# Side-chain replacements in a nanobody against UPF0738 protein ABC2521

Target, UPF0738 protein ABC2521 from Bacillaceae (possibly one domain of it): MKQYKVSAIEVDEEASTVELEEEIDAQLAARLKPGKRVLVDSDQYAFIYILEDEEAFYAIRFEKNVWPALNEAHKLKTSYYVKLNEHTRLALVDMEEELVFLLENIRGNGNYGEAFEQAVNDAF

Starting nanobody: EVQLVESGGGLVQPGRSLTLSCAASGFLKSYGIMGWYRQAPGKQRELVAAIFHDRTKYADSVKGRFTISRDNAKNSIYLQMNSLRPEDTALYYCAAILFMTYREYWGQGTQVTVSS

In silico complex, binder last:
């Protein structure tokens, strides 16, 4: 499954723009839809928003280096958009709702591991 | 630790059907993105079908002929392959990405050969 790392999050009062380390080509960008789900990579300390097209699933990775900005967006409860390339932005539908659920679910949950739980508690 | 074991491959005539099975062991209650990939000789490995939650995806070349399904009680996924063609000949791999760890697990593959 193709993964795209987040390089930065530009947080504004109403909307946050997620920037990627690499651009997504125009054909794929035109087909991508929000998957409306966030997974956890507790081993690599990442939240993963799922994107999809008709044929596959794709991943947007929010690693620890962007968690301070992600927490800022979370506190302000902004909408989220990912900049896929120079010309295409995609709304990350339900991103905040999923993140709220995950942050509550991680607290006190041994299945995520103690180190991961501590890292989340420290950042959010 | 999750282990994936594929079965059900074989030699079949064009137009026939096969069902592949992939049994997962270890984290019986873990759910994530699961799927089937295939690799023909001299080609890149390609996604055939994937399942995540209630949503399924299919490569364009198999849409309408193949069906992925999941049995959570048996911790297994299946690939029903109908109307098989010679170009479906490949080594078929089961793969999974687990919800809480995002670790990728791969089976060793099962060979499907479609020839007259």
């Amino acid at each position: 499954m193709k993964q795209y790392k987040v390089s930065a999050i530009e947080v504004d009062e109403e909307a946050s723009t997620v920037e990627l380390e690499e651009e997504i080509d125009a054909q794929l960008a035109a087909r991508l839809k929000p998957g409306k789900r966030v997974l956890v990579d507790s081993d690599q300390y990442a939240f993963i928003y799922i994107l999809e097209d008709e044929e596959a699933f794709y991943a947007i990775r929010f690693e620890k280096n962007v968690w301070p900005a992600l927490n800022e967006a979370h506190k302000l409860k902004t909408s989220y958009y990912v900049k896929l390339n120079e010309h295409t932005r995609l709304a990350l539908v339900d991103m905040e709702e999923e993140l709220v659920f995950l942050l509550e679910n991680i607290r006190g949950n041994g299945n995520y591991g103690e180190a991961f739980e501590q890292a989340v508690n420290d950042a959010f | 630790e999750v282990q994936l074991v594929e079965s059900g491959g074989g030699l079949v005539q064009p137009g026939r059907s096969l069902t592949l099975s992939c049994a997962a062991s270890g984290f019986l209650k873990s759910y994530g993105i699961m799927g089937w990939y295939r690799q023909a000789p001299g080609k890149q490995r390609e996604l055939v079908a994937a399942i995540f939650h209630d949503r399924t995806k299919y490569a364009d070349s198999v849409k309408g002929r193949f069906t992925i399904s999941r049995d959570n009680a048996k911790n297994s996924i299946y690939l029903q392959m109908n109307s098989l063609r010679p170009e479906d000949t490949a080594l078929y791999y089961c793969a999974a990405i687990l919800f809480m760890t995002y670790r990728e697990y791969w089976g060793q593959g099962t060979q499907v050969t479609v020839s007259s």

The site on the target includes hydrophobic strand residues (Leu39, Val40, Ile48, Ile50, Phe57) and an acidic stretch from Glu52 to Glu55. Its loops contribute Met1, Gly35, Arg37, Ser42 and Asp43, while Asn111 and Tyr112 are helical. Numbering is sequential along each chain and follows no antibody scheme. All structures and outcomes here come from computation rather than measurement.

1. Were the starting binder to take on M100G+R103G in CDR3, the predicted result would be a loss of binding. Neither version can be placed reliably on the target, so contacts cannot explain it. Glycine removes side chains and can loosen a loop, but the two effects, like the two replacements, cannot be separated here. The start remains the best design so far.

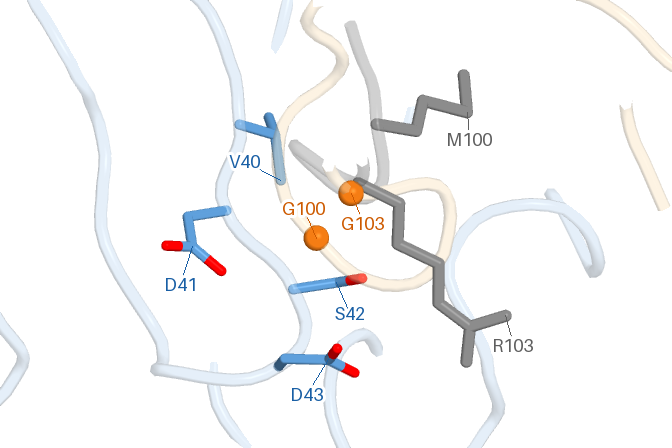
M100G+R103G near target Val40, Asp41, Ser42 and Asp43, with the old binder laid onto the new pose, old side chains in gray, new ones in orange and target residues in blue. In every panel, a dashed line is a polar contact in that particular model; a bond that most other predictions lack is treated as absent in the text.

2. K57F, in CDR2, likely disfavors complex formation, going by the prediction. A flexible positive side chain becomes a neutral ring, which might be a poor trade against a site this acidic. With no dependable pose before or after, that is only a guess. The binder keeps Lys57.

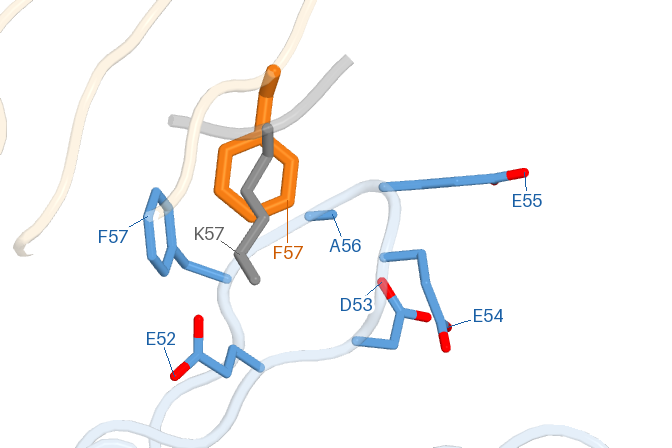
K57F with the target stretch from Glu52 to Phe57.

3. Y102M, in CDR3, yields a binder predicted to grip the target more firmly than the start does. The complex now has a credible pose, in which binder Met102 rests against target Leu39, Asp41 and Ile48. A slim, flexible methionine probably fits this strand surface more easily than a rigid tyrosine ring. Y102M is carried forward.

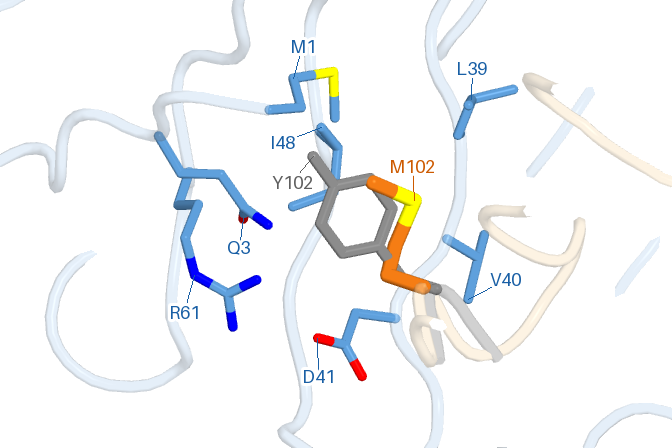
Y102M with target residues including Leu39, Asp41 and Ile48.

4. A quick look at R55W, in CDR2: it seems to hurt predicted binding badly. Binder Arg55 forms a salt bridge with target Glu52 and a hydrogen bond to the Gly35 backbone, though it also lies near the like charge of target Arg37. Tryptophan is bulky and cannot make the salt bridge, which may be why the mutant has no well-defined pose. It is set aside.

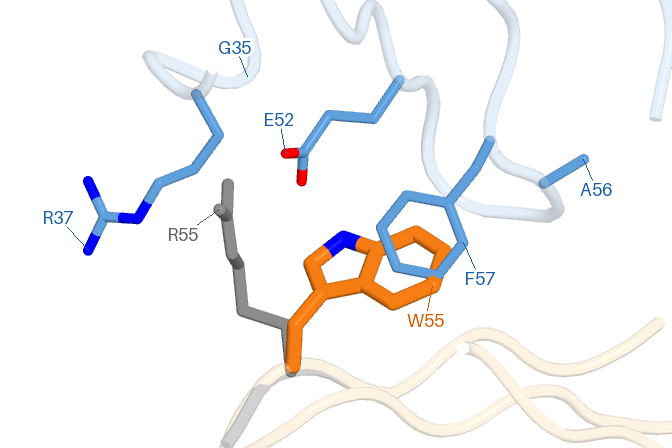
R55W laid onto the earlier pose, near target Gly35, Arg37 and Glu52.

5. M100K versus the best design so far: much weaker in the prediction. Met100 in CDR3 leans on target Asn111 and Tyr112 while its backbone hydrogen-bonds to target Ser42. With lysine, the binder can no longer be placed with confidence. The side chains are similar in length, so the likely problem is putting a charge where a nonpolar group nestles. Met100 stays.

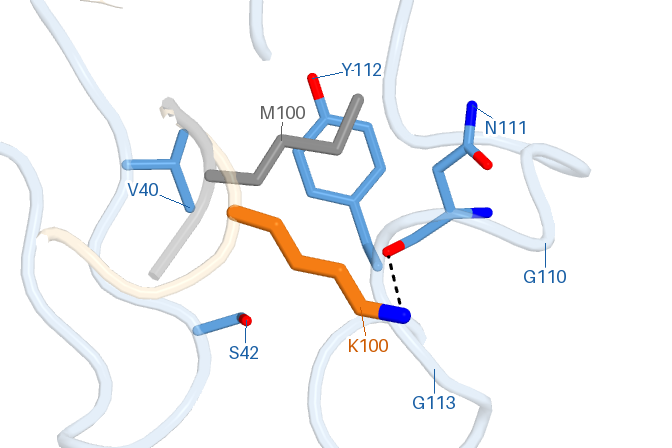
M100K with target Ser42, Asn111 and Tyr112.

6. The I33H mutant's modelled grip on the target is far looser than before. Ile33 in CDR1 touches target Met1 and Phe57, both hydrophobic, and with histidine no reliable pose emerges. A flat, polar ring is presumably a poor substitute for a branched hydrocarbon beside these partners. Ile33 stays.

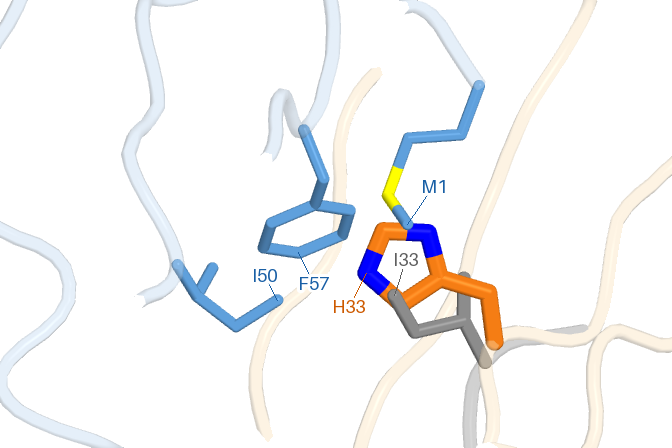
I33H laid onto the earlier pose, with target Met1, Ile50 and Phe57.

7. Were the binder to take on F52T+R103I, the expected result would be a large loss of binding. Binder Phe52 in CDR2 lies against target Arg37, Leu39, Ile50 and Phe57, and binder Arg103 in CDR3 forms a salt bridge with target Asp43. The mutant gives up both the broad ring and the charge, and its placement becomes uncertain. Either loss could be responsible, and neither replacement is kept.

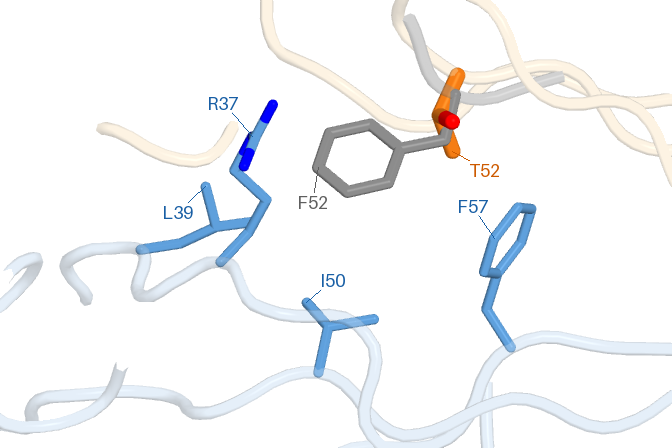
F52T laid onto the earlier pose, with target Arg37, Leu39, Ile50 and Phe57.

8. R55K is predicted to favor complex formation. Binder Lys55 retains the salt bridge with target Glu52 and the hydrogen bond to the Gly35 backbone. It also gains contact with target Phe57, and the close approach to target Arg37 disappears. Together with R55W, this suggests that the position needs a positive charge and that lysine supplies it with less repulsion. R55K is carried forward.

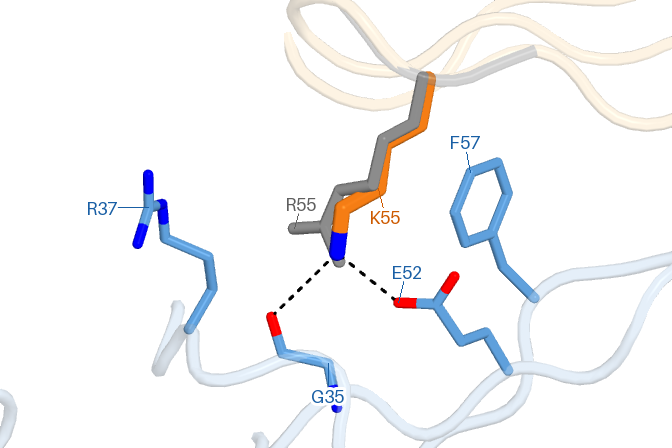
R55K with target Gly35, Arg37, Glu52 and Phe57.

9. I97R, in CDR3, yields a binder expected to hold the target less firmly than the best design so far. Both side chains touch target Met1, so the contacts alone do not explain the difference. Arginine finds no salt bridge here and may pay a cost for shedding water beside a nonpolar partner. Ile97 stays.

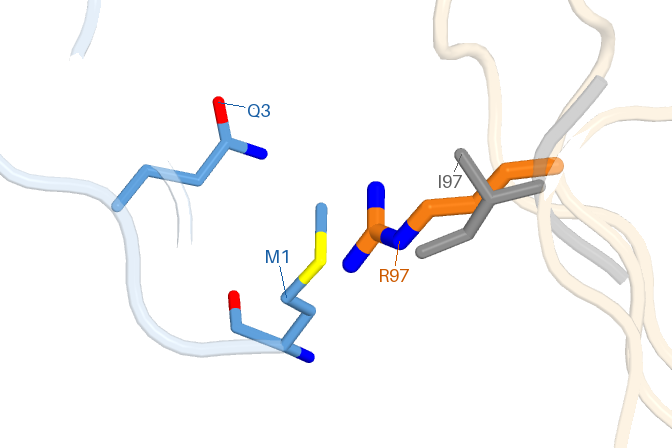
I97R with target Met1 and Gln3.

10. A quick look at M100V: it seems to hurt computed binding. Valine preserves the backbone hydrogen bonds to target Ser42 and the contact with Tyr112, but no longer reaches Asn111. Next door, binder Thr101 loses its backbone hydrogen bond with target Val40. A short, branched side chain apparently covers less surface and shifts the loop, so being hydrophobic is not enough. Met100 is retained.

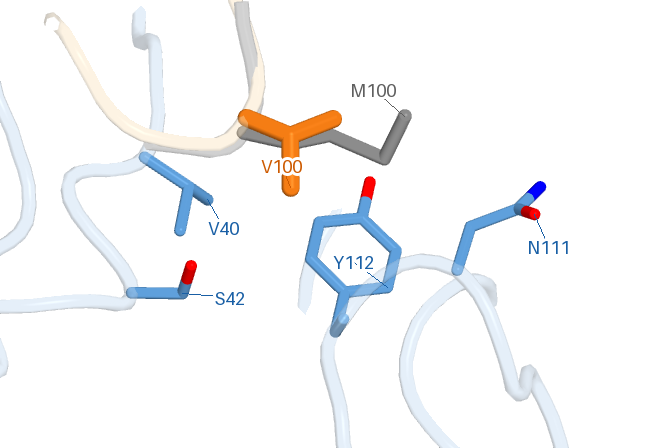
M100V with target Val40, Ser42, Asn111 and Tyr112.

11. F99A versus the best design so far: stronger, as modelled. Phe99 in CDR3 rests on target Leu39, whereas Ala99 makes a backbone-to-backbone hydrogen bond with target Val40. Removing the ring may let the loop settle against the target strand, and that fit may be worth more than the bulk. F99A is carried forward.

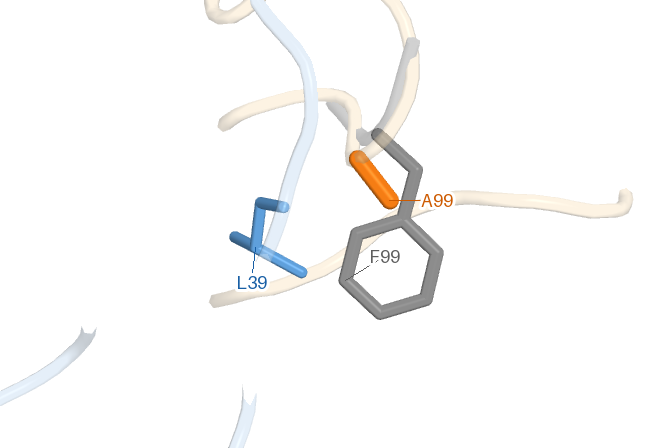
F99A with target Leu39.

12. The I33Y mutant's predicted grip is much looser than before. Tyrosine touches target Met1 and Phe57 just as isoleucine does, so no lost partner accounts for the drop. Since histidine also fares poorly here, a reasonable inference is that this spot suits an aliphatic side chain better than a ring bearing polar atoms. Ile33 is retained.

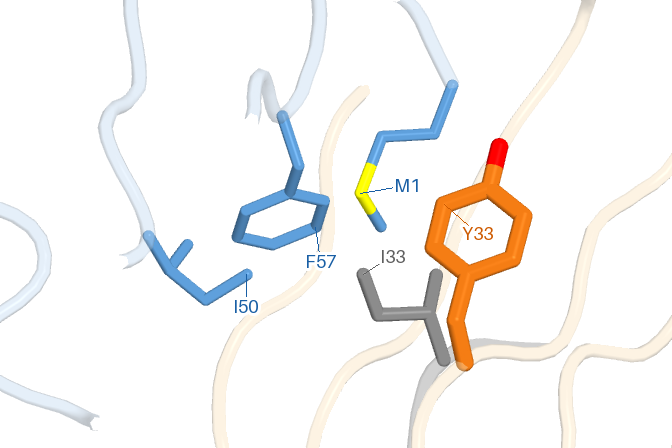
I33Y with target Met1, Ile50 and Phe57.

13. Were the binder to take on H53E in CDR2, the predicted result would be improved binding. Binder His53 simply lies against target Arg37, while Glu53 forms a salt bridge with it. Charge pairing is the likely reason: although the site is acidic overall, this particular neighbor is basic. H53E is carried forward.

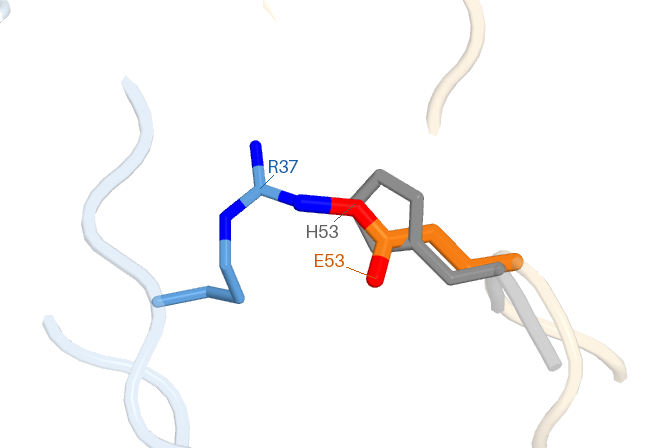
H53E with target Arg37.

14. K29V+G32N, both in CDR1, likely favors complex formation according to the calculation. Binder Lys29 had a hydrogen bond to target Asn111, but Val29 has no consistent target contact, and neither does position 32 before or after. Elsewhere, binder Tyr58 gains a backbone hydrogen bond with target Glu54, and binder Ile33 loses touch with target Phe57. The effect may be indirect, through loop shape or how the nanobody sits, and neither replacement can be credited alone. Both are carried forward.

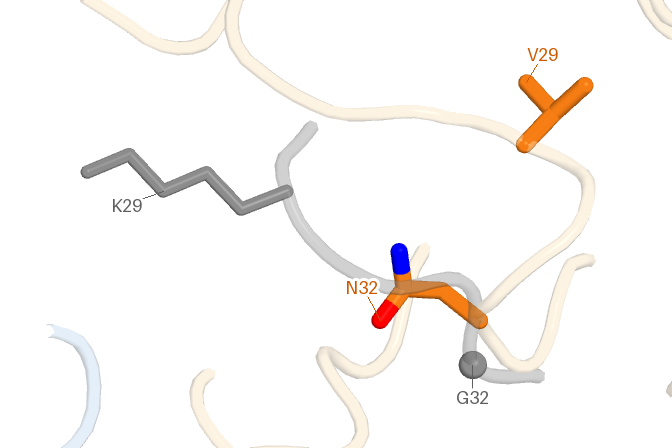
K29V+G32N with the old binder laid onto the new pose and no target residue near enough to draw.

15. Y58N, in CDR2, yields a binder predicted to grip about as firmly as the best design so far. Both residues hydrogen-bond to target Glu54 backbone to backbone, which probably explains why the swap matters so little. The binder keeps Tyr58.

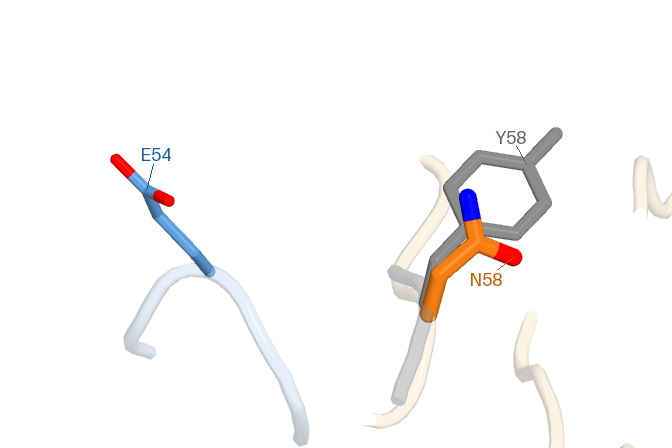
Y58N with target Glu54.

16. A quick look at M102G: it seems to hurt modelled binding severely. Glycine gives up the methionine's contacts with target Leu39, Asp41 and Ile48, and binder Met100 loses its backbone-to-backbone bond with target Ser42. Gly102 does gain a backbone bond with target Val40, and binder Arg103 now presses against target Asp43. Those gains apparently cannot offset the missing side chain and a possibly floppier loop. Met102 stays.

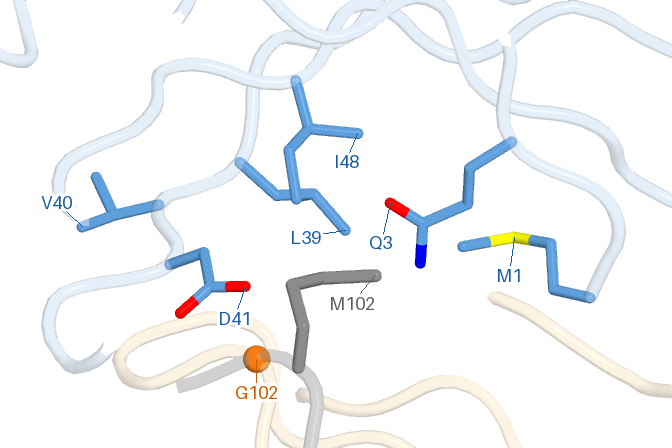
M102G with target Leu39, Val40, Asp41 and Ile48.

The best design overall is mutant 14, which carries K29V+G32N+H53E+R55K+F99A+Y102M. It is predicted to bind far better than the start, and its interface is modelled with confidence.

Its sequence: EVQLVESGGGLVQPGRSLTLSCAASGFLVSYNIMGWYRQAPGKQRELVAAIFEDKTKYADSVKGRFTISRDNAKNSIYLQMNSLRPEDTALYYCAAILAMTMREYWGQGTQVTVSS

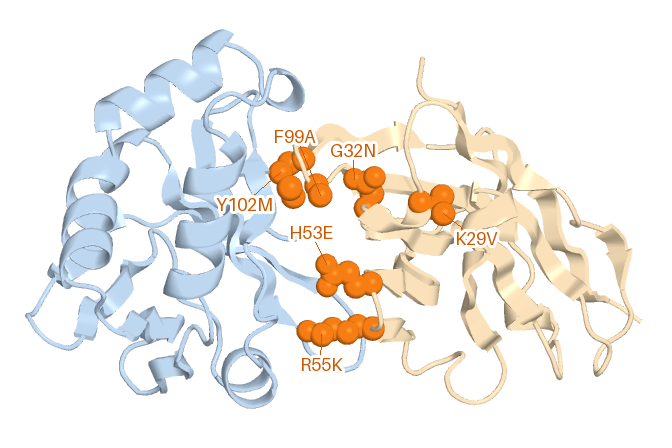
The whole final complex, with the target in pale blue, the binder in pale orange and side chains that differ from the start as orange spheres.

So what does this target want? In CDR3, the predictions favor a backbone at positions 99 to 101 that hydrogen-bonds to target Val40 and Ser42. They prefer a small residue at 99 and long, flexible, nonpolar ones at 100 and 102, with Met100 against target Asn111 and Tyr112, and Met102 against target Leu39, Asp41 and Ile48. Binder Arg103 pairs with target Asp43, though it is never changed alone. Beside target Met1, isoleucine is favored at binder positions 33 and 97.

In CDR2, they favor charges matched to their immediate neighbors: glutamate at 53 for target Arg37, and lysines at 55 and 57 for target Glu52. Binder Phe52 covers target Arg37, Leu39 and Phe57, although its own contribution is not isolated, and position 58 works through its backbone. The framework adds untested contacts, Leu47 with target Ala56 and Lys63 with target Glu54.

The predictions argue against polar rings at binder position 33, aromatics in place of the charges at 55 and 57, a positive charge at 97 or 100, a short branched residue at 100, and either tyrosine or glycine at 102.